# Designing a minibinder against an IrrE N-terminal-like domain protein

The target is an IrrE N-terminal-like domain-containing protein from Alphaproteobacteria, possibly just one domain of it. The site is a mostly helical surface where aromatic and aliphatic side chains lie alongside charged ones. All structures and outcomes here come from a prediction model, not from measurement, and real binding may differ.

Target sequence: MNLSEQWDVLTEARNSIPVPVLSLPAPLGLKFRQAFLGGDVSGMLEKDGNTFLLTVNALDPYTRQRFTVSHELGHFMLHRHLVGDGIDDDRAYRSTEVGKYHNTLIGPKEETEANKFAANLLMPRDAINRERVRLKDDVGAMASLFEVSRHAMSIRMGVPFTG

Starting binder, 64 residues: MTEEEKEFLELFEEKKESYGISKDAKGTLSYDEKRKLYIYEVEGKKIYYFNDFDDDQPFLMAED

Structure prediction before any mutation:
Amino acid sequence: MNLSEQWDVLTEARNSIPVPVLSLPAPLGLKFRQAFLGGDVSGMLEKDGNTFLLTVNALDPYTRQRFTVSHELGHFMLHRHLVGDGIDDDRAYRSTEVGKYHNTLIGPKEETEANKFAANLLMPRDAINRERVRLKDDVGAMASLFEVSRHAMSIRMGVPFTG
Amino acid sequence: MTEEEKEFLELFEEKKESYGISKDAKGTLSYDEKRKLYIYEVEGKKIYYFNDFDDDQPFLMAED
Repeated sequence: MNLSEQWDVLTEARNSIPVPVLSLPAPLGLKFRQAFLGGDVSGMLEKDGNTFLLTVNALDPYTRQRFTVSHELGHFMLHRHLVGDGIDDDRAYRSTEVGKYHNTLIGPKEETEANKFAANLLMPRDAINRERVRLKDDVGAMASLFEVSRHAMSIRMGVPFTG
Repeated sequence: MTEEEKEFLELFEEKKESYGISKDAKGTLSYDEKRKLYIYEVEGKKIYYFNDFDDDQPFLMAED
């Protein structure tokens, strides 16, 4: 499956509310697992032979798992040329007894791009613009509908986050 | 050259070294009408330009 075909999978998925991001790794050709990850690791994307393995921390809240998967899909689509045997997570990299799981090529710029990709995947603008009229700009109702955090939804809607 | 093509090539120039592409490399620009995607083929790589899902900001994607 080439990038054009992978893009088609993502484009089609965005026709749903909520976008079924936890179901996307398989049709994109990635291996996927939910696992108990130690420390403050939310997820990772690793090269695994001719494909990639996406792992998400099963201990995180559901909306965080959805964001983490979407964030790692951003790295898969935008930064796969930078992903080697390193482990990318939302925390400092850690080393093991056999080596260091570290990706120095993925920096703050790439993290910003992956976060923006995740927001655009999870919260399609046409769906946001339509549903916010129907729900009268109720951020909580919108966050519940799209299955994202209230904070992520407040940012997407351009409103202050009040907690 | 359209405005989008100019934006694509400017963004590509900013990122070309991260893809391992020579500074002086020249490629072939094309457009995928079905997917609304610009493609630049250079040094055996395909660089895809699209306005993101929401057409807010362009993204580049690269494959060998």

At the start, the binder's strands supply most of the nonpolar contact: L37 and F50 meet target W7, Y48 meets target L3, F59 meets target L78, and M61 spans target L3, W7 and M77. In the binder's loops, F53 lies against target W7, F117 and their neighbours, R35 pairs with target D8, and D54 with target R14 and R156. Every change below is in the binder, and each design is built on and compared with the running best.

1. L37F+D54N is expected to be a stronger binder than the start and becomes the running best. On strand 2, F37 keeps the contact with target W7, plausibly offering the indole a broader surface. Loop residue 54 stays against target R125 but gives up its backbone hydrogen bond there and its salt bridges to target R14 and R156. Neither change can be credited alone.

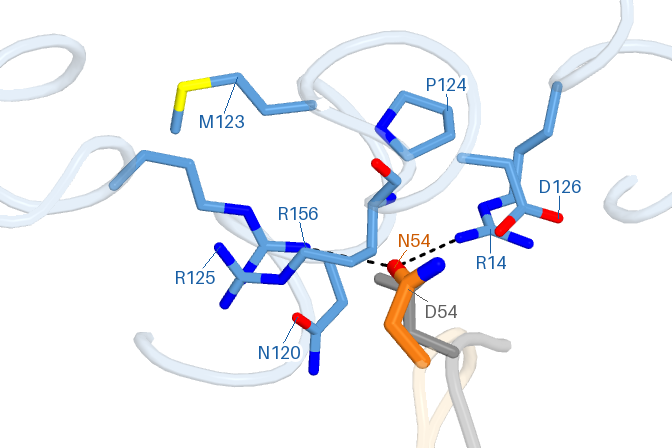
Binder D54N, old side chain gray and new orange, with target residues including R14, R125 and R156 in blue. Only one of the repeated predictions is pictured each time, with dashes for its possible hydrogen bonds; the discussion ignores those that don't recur across predictions.

2. E14K+R35Q+L60S is predicted to be a much weaker binder, with no reliable placement on the target. The changes remove the salt bridges from binder E14 to target K109 and from binder R35 to target D8, while binder L60 only grazed target L78. Lost charge pairing is a reasonable explanation.

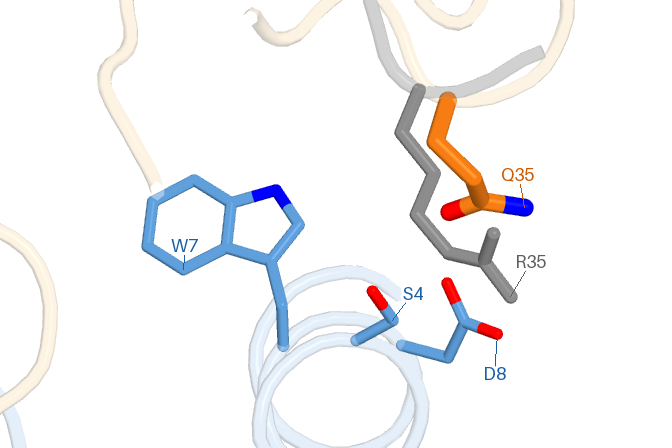
R35Q, overlaid on the earlier pose, beside target S4, W7 and D8.

3. With D52F+N54D+A62V+E63Y, the expectation is a weaker binder. F52 reaches target W7 and F117, D54 regains target R14, V62 makes only glancing contacts, and Y63 moves its backbone hydrogen bond from target L3 to M1. Binder F59 loses target F117, so the new ring may be competing for surface already in use.

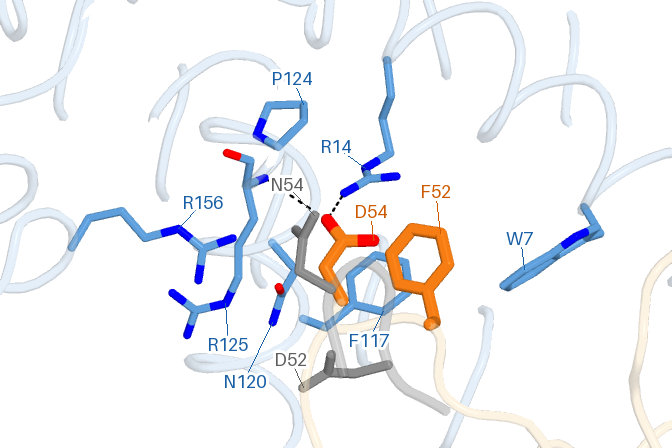
N54D and D52F near target W7, R14, F117 and R125.

4. K34L+D52E+N54E is also expected to be a weaker binder. In these loops, L34 drops a marginal contact with target D8, E52 only brushes target W7 and R14, and E54 leaves target R125. Binder R35 also loses its hydrogen bond to the target S4 backbone, so little seems gained in exchange.

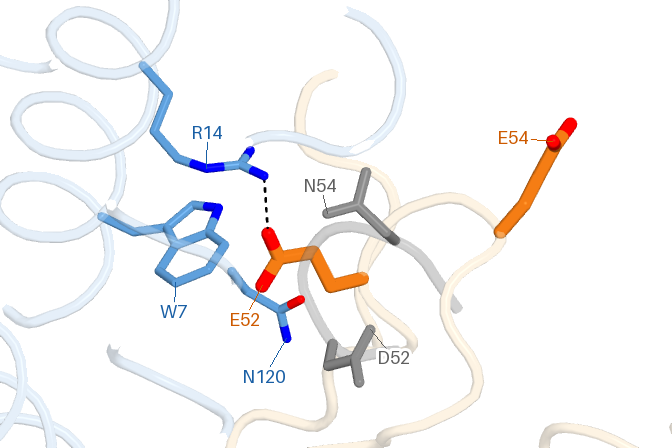
N54E and D52E near target W7, R14 and N120, with the old binder overlaid on the new pose.

5. F53M+Q57T+P58A+D64N gives a predicted stronger binder, and all four changes carry forward. Binder F53 had touched target W7, R14, F117, N120 and L121, and Q57 had hydrogen-bonded to target K116, yet none of the new loop residues holds a steady contact. Binder F59 does gain target N120, and E63 gains target N2. The loop may settle differently, but the contacts do not fully explain the gain.

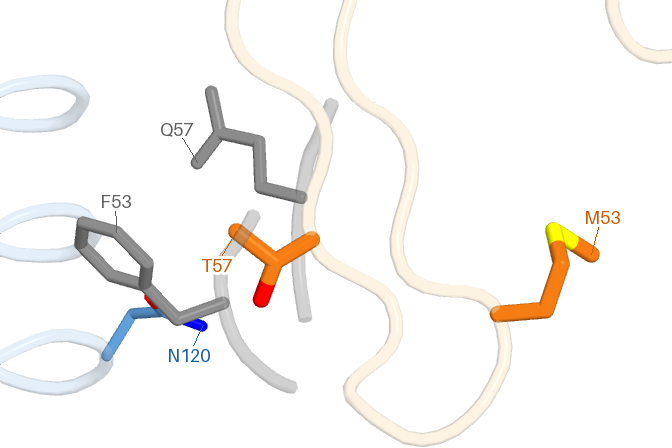
F53M and Q57T near target N120, with the old binder overlaid on the new pose.

6. E14D+S18V+F50Y+E63D leaves predicted binding about the same and is not kept. On helix 1, D14 loses target K109, V18 trades a hydrogen bond to target H81 for nonpolar contact with target L82, and K15 loses target E113. Binder Y50 still meets target W7, while the shorter D63 scarcely reaches target N2 and L3. These polar contacts may be dispensable, or their loss may be offset.

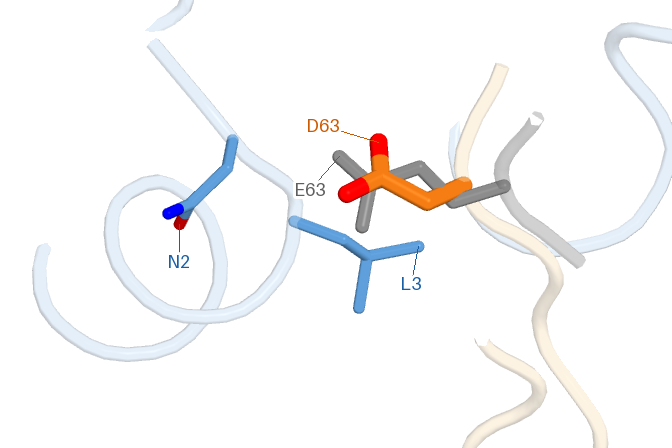
E63D beside target N2 and L3.

7. F37D+Y48H is expected to be a much weaker binder. H48 on strand 3 still touches target L3, but D37 abandons target S4 and W7, and binder R35, D55 and E63 also shed contacts. A small carboxylate is a poor substitute for a ring beside tryptophan, which makes F37D the likelier cause.

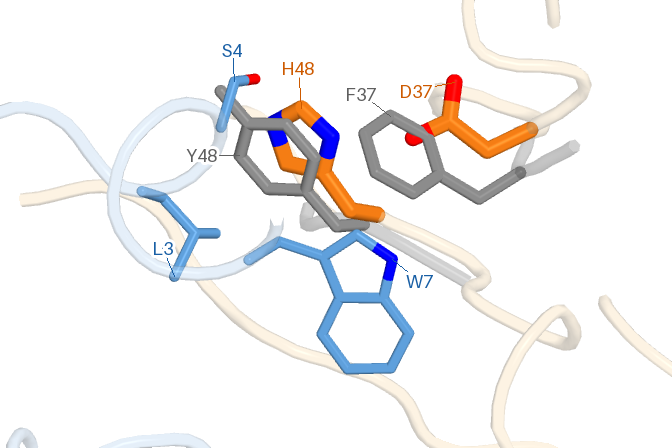
Y48H and F37D with target L3, S4 and W7.

8. For E14W+R35F+D55Y, the prediction is a far weaker binder with no dependable pose. In the running best, binder D55 pairs with target R125 and R156 and hydrogen-bonds to target N120, while E14 and R35 pair with target K109 and D8. Neutral rings cannot make these salt bridges, and their bulk may add to the problem.

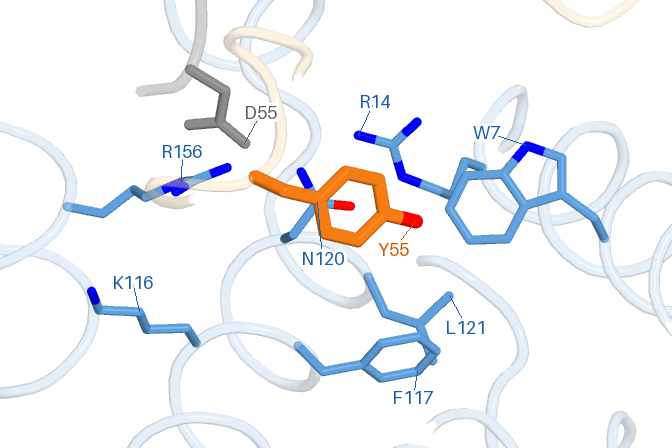
D55Y, overlaid on the earlier pose, among target residues including R14, N120 and R156.

9. F50H+F59Y+E63L is modelled as a much weaker binder. H50 stays on target W7. On strand 4, Y59 hydrogen-bonds to target N120 but leaves target K116, and L63 lets go of target N2 and L3. Binder D55 rearranges, gaining target R14 but losing target N120 and its salt bridge to target R125. The added hydroxyl may disturb this polar network.

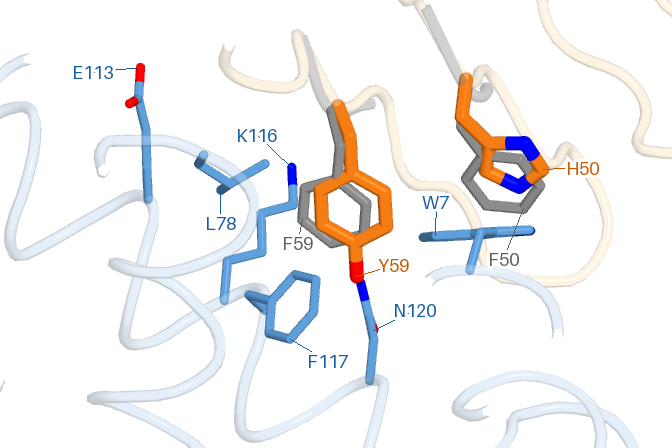
F59Y and F50H with target W7, L78, F117 and N120.

10. E14D+Y19I+Y48W+F59L is expected to be a far weaker binder, and no convincing complex emerges. Binder F59 had reached across target W7, L78, K116, F117 and N120, a span leucine probably cannot cover. Replacing Y19 against target H81 and enlarging Y48 against target L3 could also matter. E14D appeared earlier in a design with no net cost.

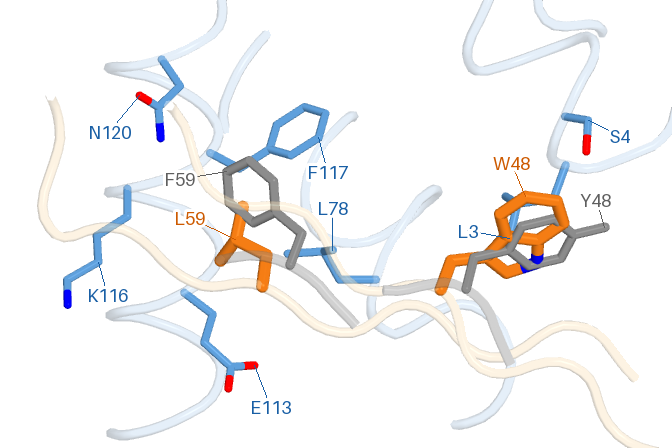
F59L and Y48W with target L3, L78, K116 and F117.

11. L11M+F50V+N51S becomes the running best, as a predicted stronger binder. V50 on strand 3 still contacts target W7, suggesting that this position needs no ring. Binder positions 11 and 51 have no steady target contact before or after, and D55 loses some contact with target R125. The contacts offer no clear reason for the gain.

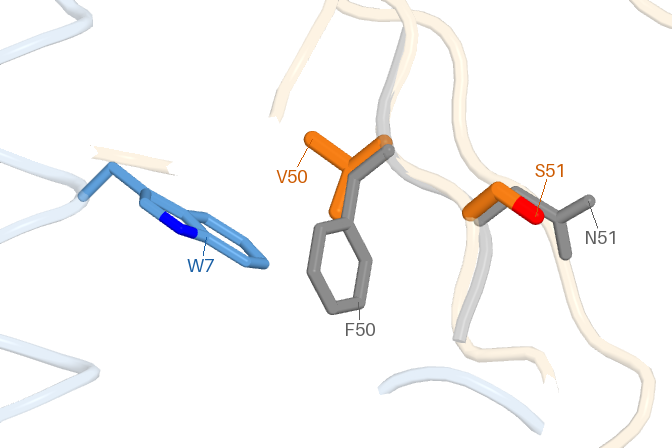
F50V and N51S with target W7.

12. R35S+N54E is expected to make a much weaker binder. The short, neutral S35 loses the salt bridge to target D8 and only skims target S4. E54 hydrogen-bonds to the backbone of target D126 but brings like charges together, and binder E63 loses its hydrogen bond to target L3. Both changes plausibly worsen the charge match.

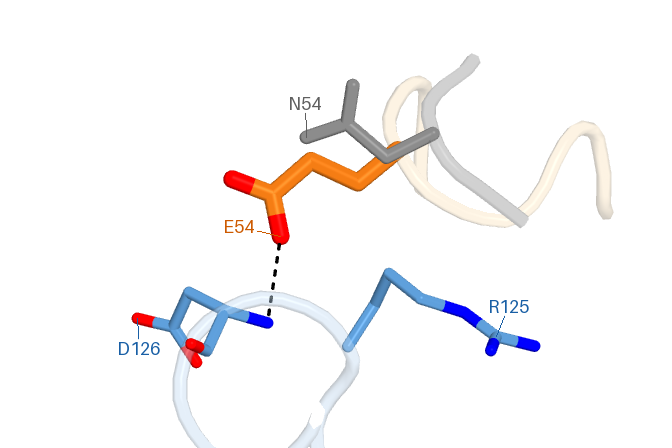
N54E beside target R125 and D126.

13. R35Y+Y48E+E63L yields a far weaker binder in the prediction, too uncertain in position to read contacts from. It removes the partner of target D8, puts a charge where Y48 lay against nonpolar target L3, and replaces the glutamate that hydrogen-bonded to that leucine's backbone. Any of these could contribute.

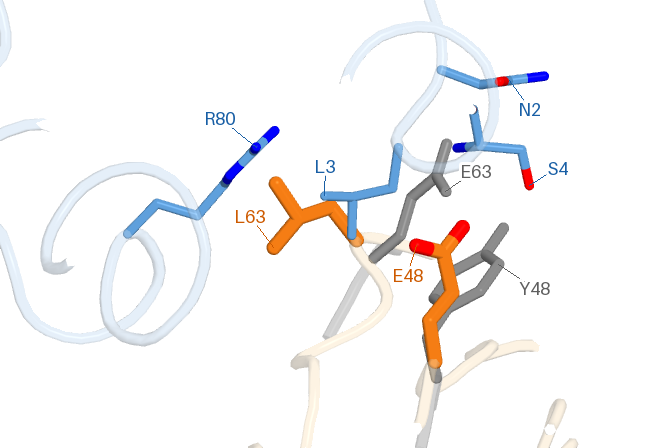
E63L and Y48E, overlaid on the earlier pose, near target N2, L3, S4 and R80.

14. F37L+M61G+E63K is likewise expected to be a much weaker binder, without a trustworthy pose. Binder M61 had nestled among target L3, W7, M77 and L78, and glycine probably leaves a cavity there. The design also loses the F37 ring beside target W7 and reverses a charge next to target N2 and L3.

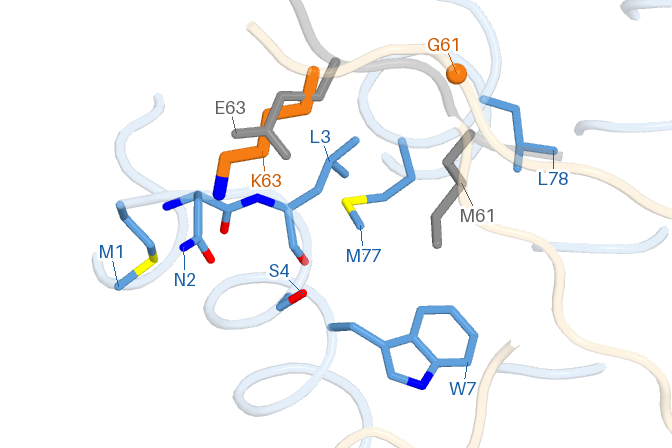
M61G and E63K, overlaid on the earlier pose, with target N2, L3, W7, M77 and L78.

15. E41K+D52S+A62L is predicted to be a stronger binder and is carried forward. On strand 4, A62 had only brushed target L3 and R80, whereas L62 rests against target H81. K41 and S52 make no steady target contact, so leucine is the most direct explanation, though it is not tested alone. The gain comes despite losses that include binder S18's hydrogen bond to target H81.

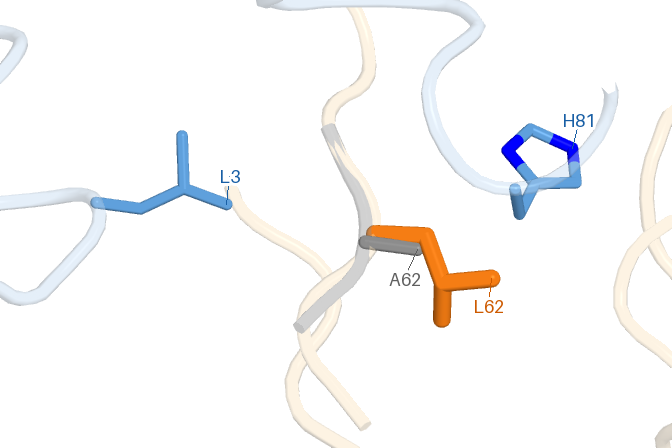
A62L with target L3 and H81.

16. With L60Q+M61V, a much weaker binder is expected, and its placement is unresolved. Of these strand 4 neighbours, L60 hardly touched target L78, while M61 contacted target L3, W7 and M77. Short, branched valine may lack methionine's reach, although Q60 could also unsettle the binder's own fold.

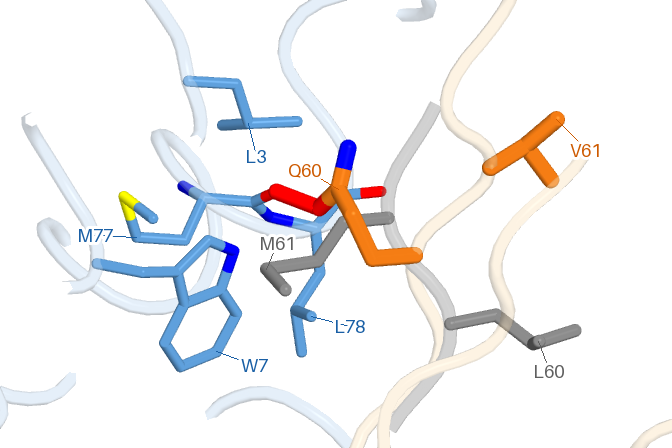
L60Q and M61V with target L3, W7, M77 and L78.

17. R35H+Y48F is modelled as a weaker binder. H35 hydrogen-bonds to target D8 but loses the salt bridge and the contacts with target S4. F48 retains target L3, and binder M53 newly meets target W7, R14 and N120. Histidine probably replaces only part of what the longer, charged arginine provides.

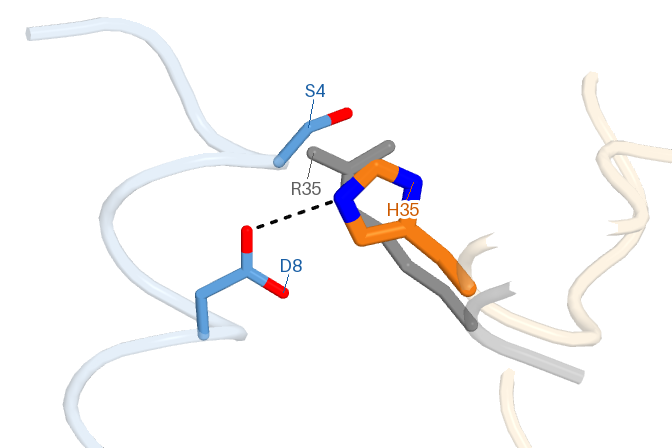
R35H beside target S4 and D8.

18. Y19H+D55E+M61W is expected to be a far weaker binder, with no credible docked arrangement. Tryptophan may be too bulky for the space among target L3, W7 and M77. E55 keeps its charge, but its extra length could misalign the contacts with target R14, N120 and R156. Binder Y19, which lay against target H81, is replaced too.

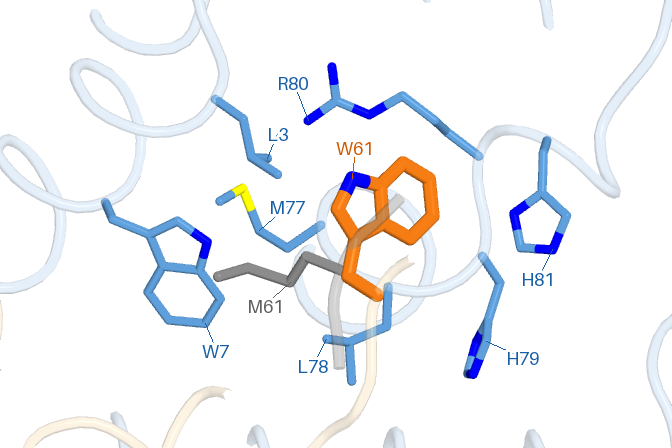
M61W among target residues including L3, W7, M77 and H81.

19. K23P+S52T+L62E comes out as a much weaker predicted binder. E62 keeps only fleeting contact with target H81, where leucine had sat firmly, and binder R35 and T57 lose contacts with target S4 and K116. T52 just grazes target N120. Losing the nonpolar side chain at 62 is a plausible cause, but P23, away from the target, could distort its loop.

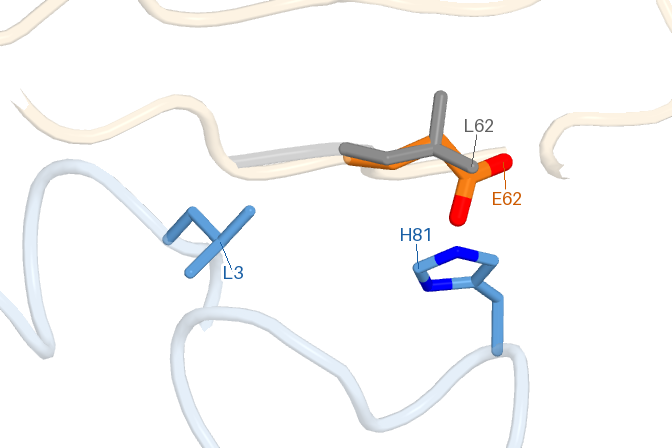
L62E with target L3 and H81.

The overall best is design 15, which carries L11M+L37F+E41K+F50V+N51S+D52S+F53M+D54N+Q57T+P58A+A62L+D64N. It is expected to be a much stronger binder than the start, and its interface is predicted with confidence.

Final binder: MTEEEKEFLEMFEEKKESYGISKDAKGTLSYDEKRKFYIYKVEGKKIYYVSSMNDDTAFLMLEN

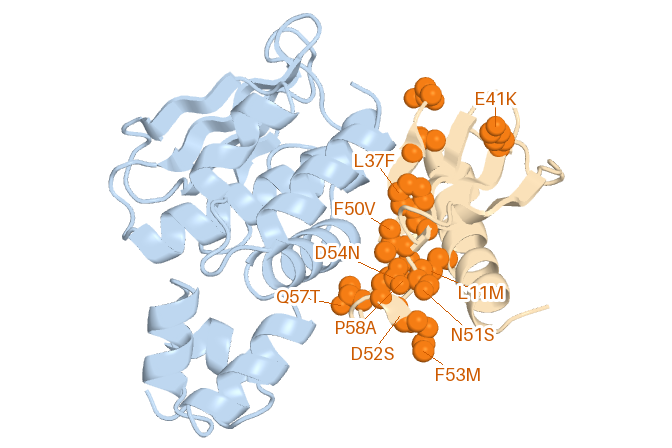
The final complex, target pale blue and binder pale orange, with side chains that differ from the start as orange spheres.

The predictions favor a nonpolar strand surface on the binder: F37 and V50 against target W7, Y48 against target L3, F59 across target L78, K116, F117 and N120, a flexible M61 among target L3, W7 and M77, and L62 beside Y19 of helix 1 at target H81. Around it they favor matched polar groups, chiefly binder R35 at target D8 and binder D55 at target R14, N120 and R156. Binder D56 also pairs with target R125, K15 with target E113, and E63 hydrogen-bonds to the target L3 backbone.

Because changes always came in groups, these preferences are inferences. The predictions argue against replacing binder R35, D55 or F59, making M61 smaller or bulkier, or placing an acid at 37, 48 or 62, where the binder leans on uncharged surface. At binder position 54, they favor neutral asparagine over either acid.